# Reading a WD-repeat surface: substitutions in an 80-residue minibinder

An exposed arginine is the most distinctive feature of this site: it lies near an aspartate, so a binder side chain that reaches one charge must also reckon with the other. The target is a WD domain (G-beta repeat) from *Stratiformator vulcanicus*. Everything below, structures and changes in binding alike, is computed; nothing has been measured.

Target sequence: MCFSPDGKRIVSGGGDWTLKVWDAESGQETLTLTGHTSSVYSVCFSPDGKRIVSGGYDRTLKVWNAQSE

Starting minibinder sequence: MPRRRRRFRRIVRRMRRRVRRILRRYGLDVKVELIDPEEGEQPLSFYVNEPSLSELNPEDMHAMFSDIAEAYNEVLAEEQ

Folding the sequences together gives this model.
Amino acid sequence: MCFSPDGKRIVSGGGDWTLKVWDAESGQETLTLTGHTSSVYSVCFSPDGKRIVSGGYDRTLKVWNAQSE
Amino acid sequence: MPRRRRRFRRIVRRMRRRVRRILRRYGLDVKVELIDPEEGEQPLSFYVNEPSLSELNPEDMHAMFSDIAEAYNEVLAEEQ
Repeated sequence: MCFSPDGKRIVSGGGDWTLKVWDAESGQETLTLTGHTSSVYSVCFSPDGKRIVSGGYDRTLKVWNAQSE
Repeated sequence: MPRRRRRFRRIVRRMRRRVRRILRRYGLDVKVELIDPEEGEQPLSFYVNEPSLSELNPEDMHAMFSDIAEAYNEVLAEEQ
């Protein structure tokens, strides 16, 4: 789990091989990121909050756009 | 061949080199393979066949992932 730099969002790795982004104040899920084919062991926001990096037991590192639309 | 696809492929190849350099800085001297996405760009994926990566201490892993994310922003800016 990781807070965005402004503290407004949280990203977490789910046991269902997805990443989920949440609004920290409301607790509502705002984004689901799919693509890993095994469990995610770590996630991090970029310092500017625009990217997420994740590492999975599928032996991949993935860089995601953290700006939902 | 569309110019946007060529530029995007240059971006991801530069990123592959940056990721390998960053991993090496954290003691992981391993090969990094690019996994090209289909149409659309998400996510940018790199295969790293190094089991010990998941075992880095949390502080090093956070710093390494942050460095990777920042490297992507730098590569995008260079390709403007």

## The site and the starting contacts

The arginine is the target's Arg51, and the aspartate is Asp48. In the starting design, Asn73 on the binder's second helix hydrogen-bonds to both, and Tyr72 rests against Arg51. Beside them, binder residues 44, 46 and 48 pair backbone to backbone with the target's Val63, Leu61 and Arg59. Phe65, also on the second helix, covers a broad patch running from Ser42 to Cys44 and on to Val53 and Leu61. The starting design is the first running best.

## The paired strand and the helix above it

The P43W+N49D+F65A variant is built from the running best. Toward the target, it is predicted to be the weaker binder, so the running best stays. In the loop before the strand, Trp43 keeps Pro43's contacts with the target's Lys62 and Trp64 and adds Gly35. In the loop after it, Asp49 turns a hydrogen bond with Arg59 into a salt bridge. On the helix, Ala65 retains only Cys44 and Val53 from Phe65's wide patch. Alanine may simply be too small to cover this surface.

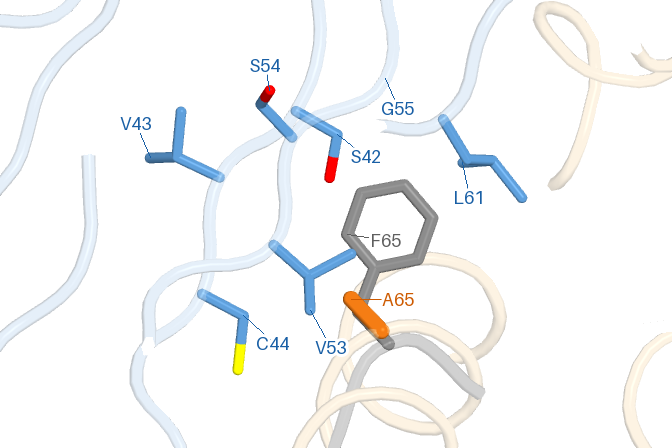
Close-up of F65A, with the old side chain in gray, the new one in orange, and the target's Ser42, Val43, Cys44, Val53, Ser54, Gly55 and Leu61 in blue. These views use one predicted model apiece and draw its polar contacts as dashes; a bond that most other predictions lack is treated as absent in the text.

There is reason to expect that L44V+Y47W+S54W makes binding to the target weaker. None of the three is kept. On the strand, Val44 preserves the backbone pairing with the target's Val63, and Trp47 still lies against Arg59, as Tyr47 did. In the following loop, Trp54 holds Ser54's contacts with Tyr41 and Tyr57 and reaches Arg59 as well. Nothing is visibly lost, so the contacts do not explain the result.

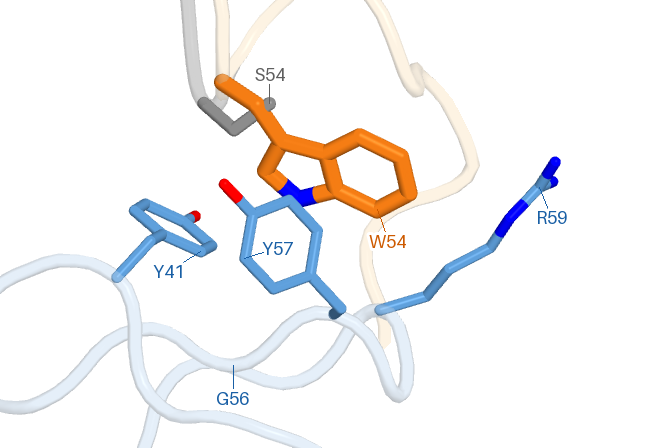
Close-up of S54W with the target's Tyr41, Gly56, Tyr57 and Arg59.

Once L44Y+E70K is made, the predicted interaction with the target is badly undermined, and the running best is unchanged. Tyr44 keeps the strand's backbone pairing with the target's Val63. On the second helix, Lys70 settles against Pro47, which Glu70 only grazes, and neighbouring Asn73 gains a hydrogen bond to Ser46. These gains do not rescue the variant. One possible cost is that tyrosine is larger and more polar than the leucine it replaces beside Val63.

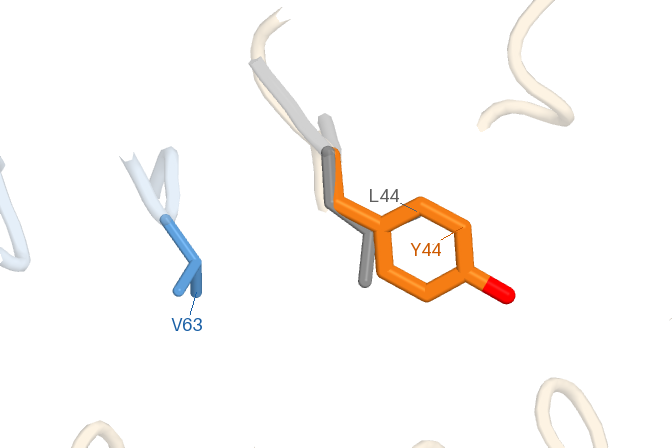
Close-up of L44Y with the target's Val63.

The V19G+L44F+A69L variant is set against the running best, and its predicted binding to the target is found to be far inferior. It is dropped. On the first helix, Gly19 loses Val19's light touch on the target's Leu61. Phe44 keeps its backbone pairing and adds side-chain contact with Val63; on the second helix, Leu69 keeps Ala69's contact with Ser46 and adds Val53. Meanwhile Gln42, Val48 and His62 lose their contacts with Asn65, Leu61 and Cys44. The larger side chains at 44 and 69 may crowd their neighbours.

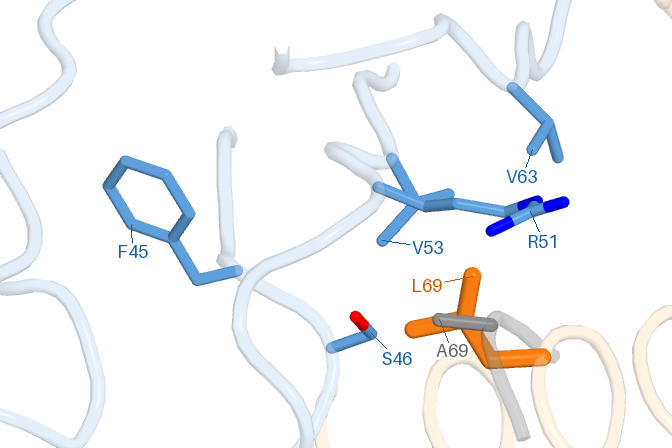
Close-up of A69L with the target's Phe45, Ser46, Arg51, Val53 and Val63.

## The strand centre and its flanking loops

In the F46W+S66N+A69K variant, the predicted bond with the target is much weaker than in the running best, which stands. Before the change, Phe46 at the strand's centre pairs through its backbone with the target's Leu61, Ser66 on the helix skims Cys44 and Pro47, and Ala69 sits against Ser46. Afterwards the model gives no dependable placement of the binder, so the fate of those contacts cannot be read, nor can the loss be assigned to one substitution.

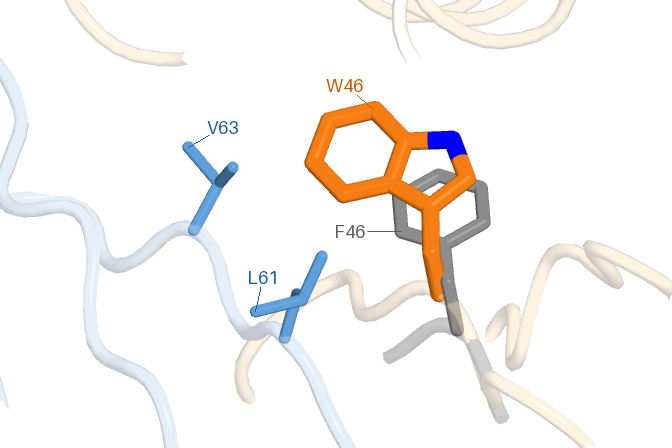
Close-up of F46W with the target's Leu61 and Val63.

The R5S+V48D+F65I variant is built from the running best. Toward the target, it is the weaker binder by prediction, and none of its changes carries forward. Residue 5, on the first helix, has no steady contact with the target either way. Asp48, at the strand's end, keeps the backbone pairing with Arg59 but gives up Val48's contact with Leu61. Ile65 touches only Val53 where Phe65 spans the patch. Both losses may matter: a charged side chain is a poor match for leucine, and isoleucine covers far less here.

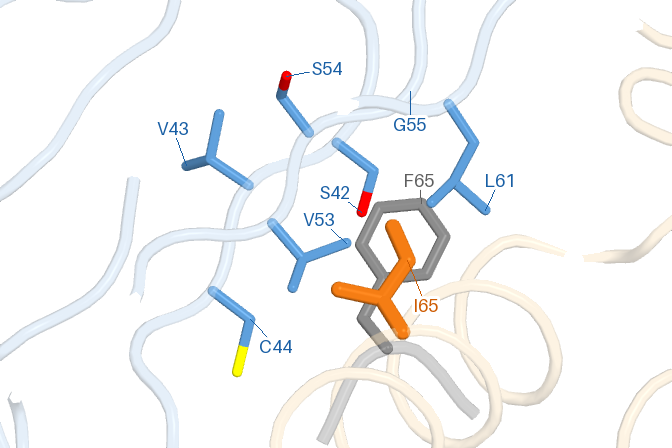
Close-up of F65I with the target's Ser42, Val43, Cys44, Val53, Ser54, Gly55 and Leu61.

There is reason to expect that L23I+E70I makes binding to the target neither stronger nor weaker. The running best is retained. Ile23, on the first helix, skims the target's Leu61 just as Leu23 does. Ile70, on the second, rests more firmly against Pro47 than Glu70 does. That extra contact, with a single residue, may be too small to count.

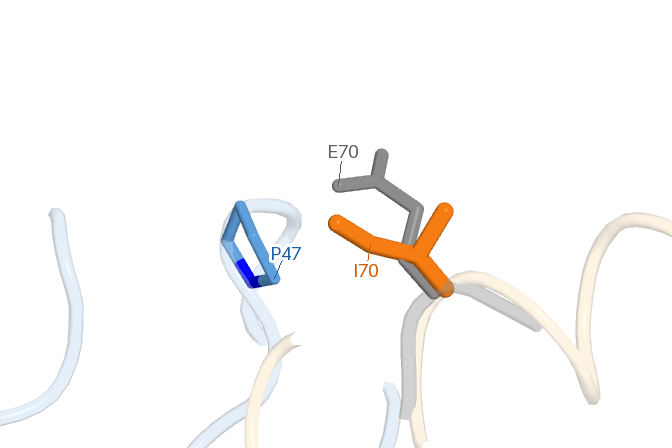
Close-up of E70I with the target's Pro47.

Once L44Q+P51D is made, the predicted interaction with the target is undermined, and both changes are set aside. Gln44 keeps the backbone pairing with the target's Val63. In the loop, Asp51 forms a salt bridge with Arg59, which Pro51 only skims, but Gln42 loses its side-chain hydrogen bond to the backbone of Asn65. The new salt bridge does not make up the difference, perhaps because glutamine's polar side chain suits the surroundings of Val63 less well than leucine.

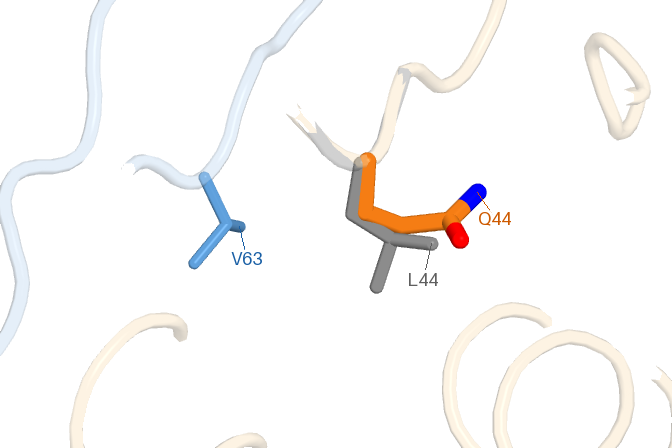
Close-up of L44Q with the target's Val63.

The L44I+Y47D+V48W variant is set against the running best, and its binding to the target is predicted to be far inferior. The running best does not change. Ile44 and Trp48 both keep their backbone pairings, with the target's Val63 and Arg59. Trp48 also touches Arg59 and Leu61, while Asp47 has only a faint contact with Arg59 in place of Tyr47's fuller one. Elsewhere, Leu53 leaves Leu61 and Phe65 leaves Val43. Tryptophan's bulk may displace these neighbours.

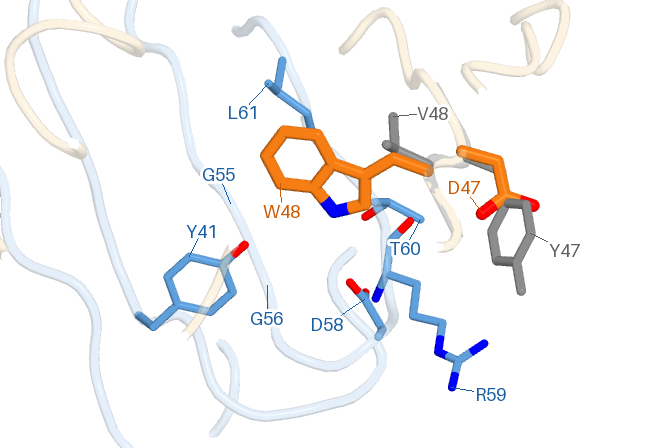
Close-up of V48W and Y47D with the target's Tyr41, Gly55, Gly56, Asp58, Arg59, Thr60 and Leu61.

## The charged corner and the Arg59 end

In the F46T+N73E variant, the bond with the target is predicted to be much weaker than in the running best, so neither change is kept. Thr46 preserves the strand's backbone pairing with the target's Leu61. On the helix, Glu73 replaces Asn73's hydrogen bonds with a salt bridge to Arg51, but sits near the like charge of Asp48. Gln42 also loses its bond to Asn65. Threonine gives up phenylalanine's size and aromaticity, a possible cost, though the pair leaves the cause unsettled.

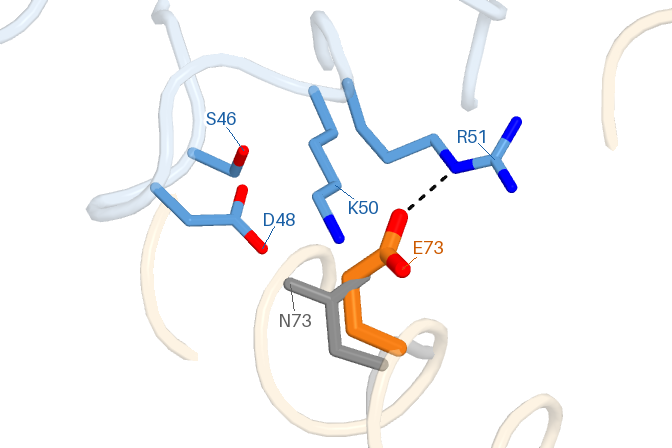
Close-up of N73E with the target's Ser46, Asp48, Lys50 and Arg51.

The I35L+Y47K variant is built from the running best. Toward the target, it is predicted to be neither stronger nor weaker, and the running best remains in place. Leu35, in the loop before the strand, skims the target's Thr60 exactly as Ile35 does. Lys47 stays against Arg59 and adds a side-chain hydrogen bond to the backbone of Asp58, with no predicted benefit. Leucine and isoleucine are alike in size and polarity, so little change from that swap is unsurprising.

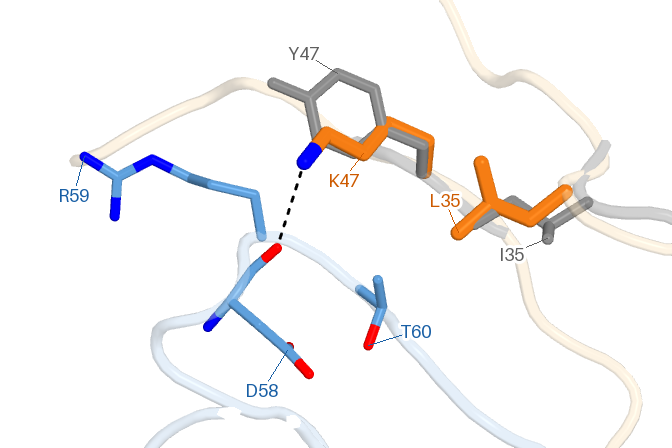
Close-up of Y47K and I35L with the target's Asp58, Arg59 and Thr60.

There is reason to expect that Y47R+S54P+E74R makes binding to the target stronger. All three changes carry forward into a new running best. Arg47 has only slight contact with the target's Arg59 and Thr60, less than Tyr47 had with Arg59. Pro54 keeps Ser54's contacts with Tyr41 and Tyr57, and residue 74, on the second helix, stays clear of the target. Proline, less polar than serine, may suit the two tyrosines better, but the contacts do not show which substitution helps.

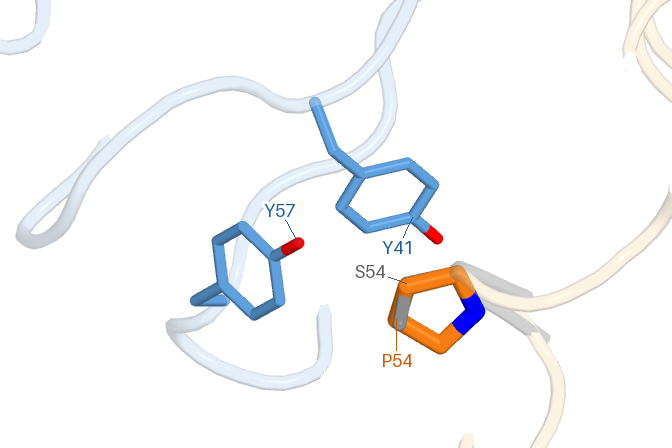
Close-up of S54P with the target's Tyr41 and Tyr57.

Once F65L+A69G+N73E is made, the predicted interaction with the target is strengthened, and all three changes join the running best. Leu65 keeps the target's Ser42, Val43, Cys44 and Val53 while releasing Ser54, Gly55 and Leu61. Gly69 only skims Ser46, Arg51 and Val53. Glu73 again forms a salt bridge with Arg51 near Asp48, and now also touches Lys50. Its negative charge between two positive ones may help, though the credit cannot be divided.

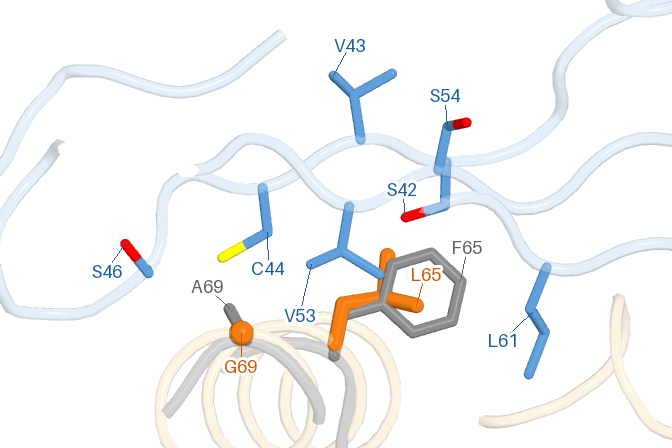
Close-up of F65L and A69G with the target's Ser42, Val43, Cys44, Ser46, Val53, Ser54 and Leu61.

## The strand and its loops on the new background

The P43N+L44Q+F46M variant is set against the running best, and its binding to the target is predicted to be far inferior. The running best holds. Asn43 still meets the target's Lys62 and Trp64, Gln44 still pairs with Val63, and Met46 still pairs with Leu61 while adding side-chain contact with it. The contacts look intact; the likeliest cost is polarity, with asparagine and glutamine replacing less polar side chains near Val63 and Trp64.

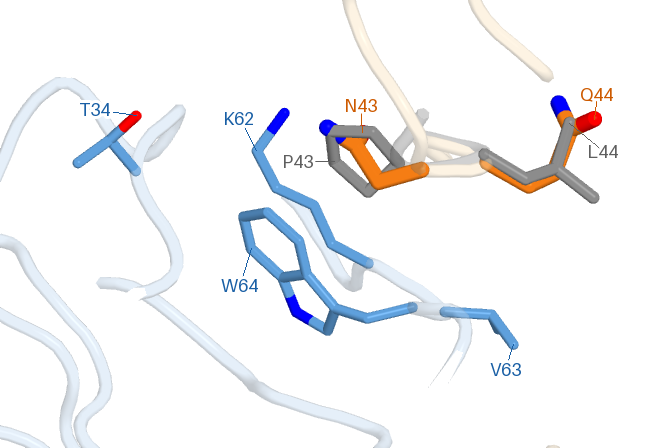
Close-up of P43N and L44Q with the target's Thr34, Lys62, Val63 and Trp64.

In the F46W+N49D variant, the bond with the target is predicted to be weaker than in the running best, and both substitutions are discarded. This time the model places Trp46 clearly: it keeps the backbone pairing with the target's Leu61 and gains contact with Val63. Asp49 skims Arg59 just as Asn49 does in this background. The contacts offer no reason for the loss.

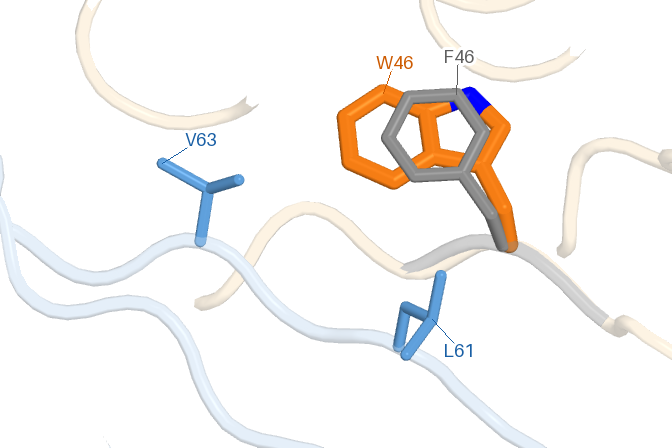
Close-up of F46W with the target's Leu61 and Val63.

The L44N+N49Y+L53H variant is built from the running best. Toward the target, it is predicted to be much the weaker binder, and it is not adopted. Asn44 keeps the backbone pairing with the target's Val63 and adds a side-chain hydrogen bond to that residue's backbone. Tyr49 loses touch with Arg59, and His53 trades Leu61 for Tyr41 and Tyr57. Pro43 also leaves Lys62 and Trp64. Histidine is more polar than leucine, which may explain part of the cost at Leu61.

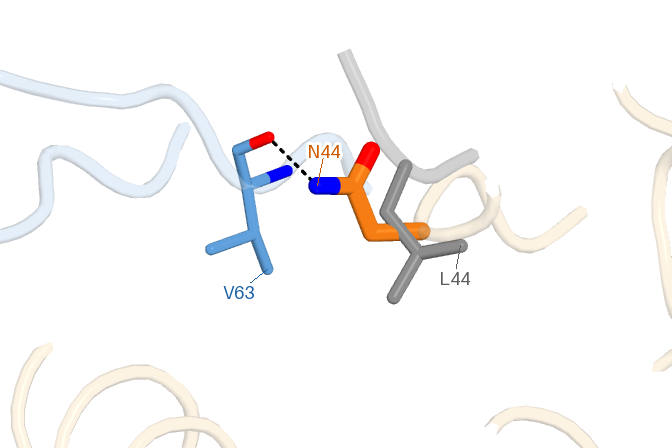
Close-up of L44N with the target's Val63.

## The Trp64 end and Cys44

There is reason to expect that Q42P+H62S makes binding to the target stronger. Both substitutions carry forward. Pro42, in the loop before the strand, gives up Gln42's side-chain hydrogen bond to the backbone of the target's Asn65 but lies against both Trp64 and Asn65. Leu44 now touches Val63 with its side chain. On the helix, Ser62 only skims Cys44, where His62 sat firmly. Nonpolar proline beside aromatic Trp64 may be the gain, but the two changes are not separated.

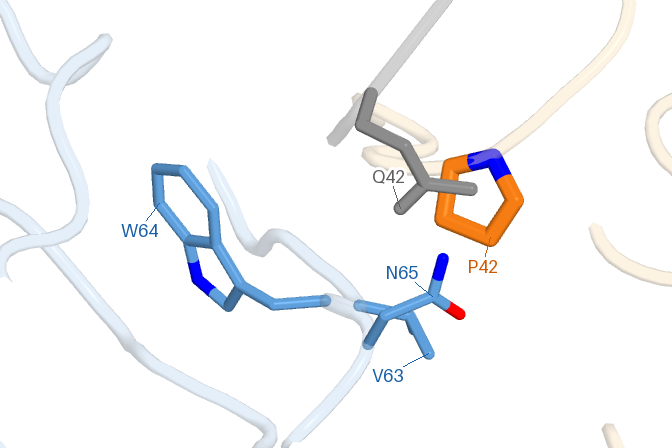
Close-up of Q42P with the target's Val63, Trp64 and Asn65.

This last variant is the overall best, carrying Q42P, Y47R, S54P, H62S, F65L, A69G, N73E and E74R. Its binding is predicted to be far stronger than the starting design's.

Final sequence: MPRRRRRFRRIVRRMRRRVRRILRRYGLDVKVELIDPEEGEPPLSFRVNEPSLPELNPEDMSAMLSDIGEAYERVLAEEQ

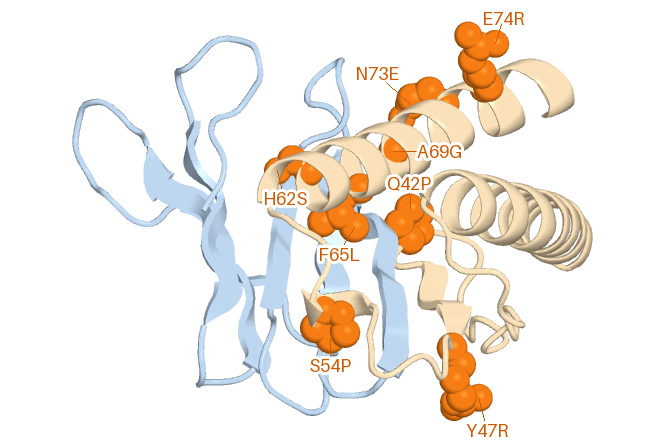
The whole final complex, with the target in pale blue, the binder in pale orange, and the side chains that differ from the start as orange spheres.

## What this target wants from a binder

The predictions favor a binder strand paired with the target's Arg59, Leu61 and Val63, with leucine at 44 and phenylalanine at 46. Every replacement tried at either position comes out weaker, even with the backbone pairing intact, though always alongside other changes. Valine at 48 and leucine at 53 suit Leu61; aspartate or tryptophan at 48, and histidine at 53, appear only in weaker variants.

On the helix, position 65 wants a nonpolar side chain that spans Ser42 to Cys44 and Val53. Leucine does this in a stronger variant; alanine and isoleucine cover less and appear in weaker ones. Position 69 seems to want something small, since leucine and lysine accompany large losses and glycine a gain. Glutamate at 73 can pair with Arg51, but its nearness to Asp48 and its mixed record keep its value uncertain.

At the edges, proline appears in the stronger variants at 42, near Trp64, and at 54, near the two tyrosines. Position 47 tolerates lysine and accepts arginine, while aspartate and tryptophan there accompany losses. Above all, the predictions advise against counting contacts alone: several weaker variants gain a salt bridge, a hydrogen bond or a broader touch.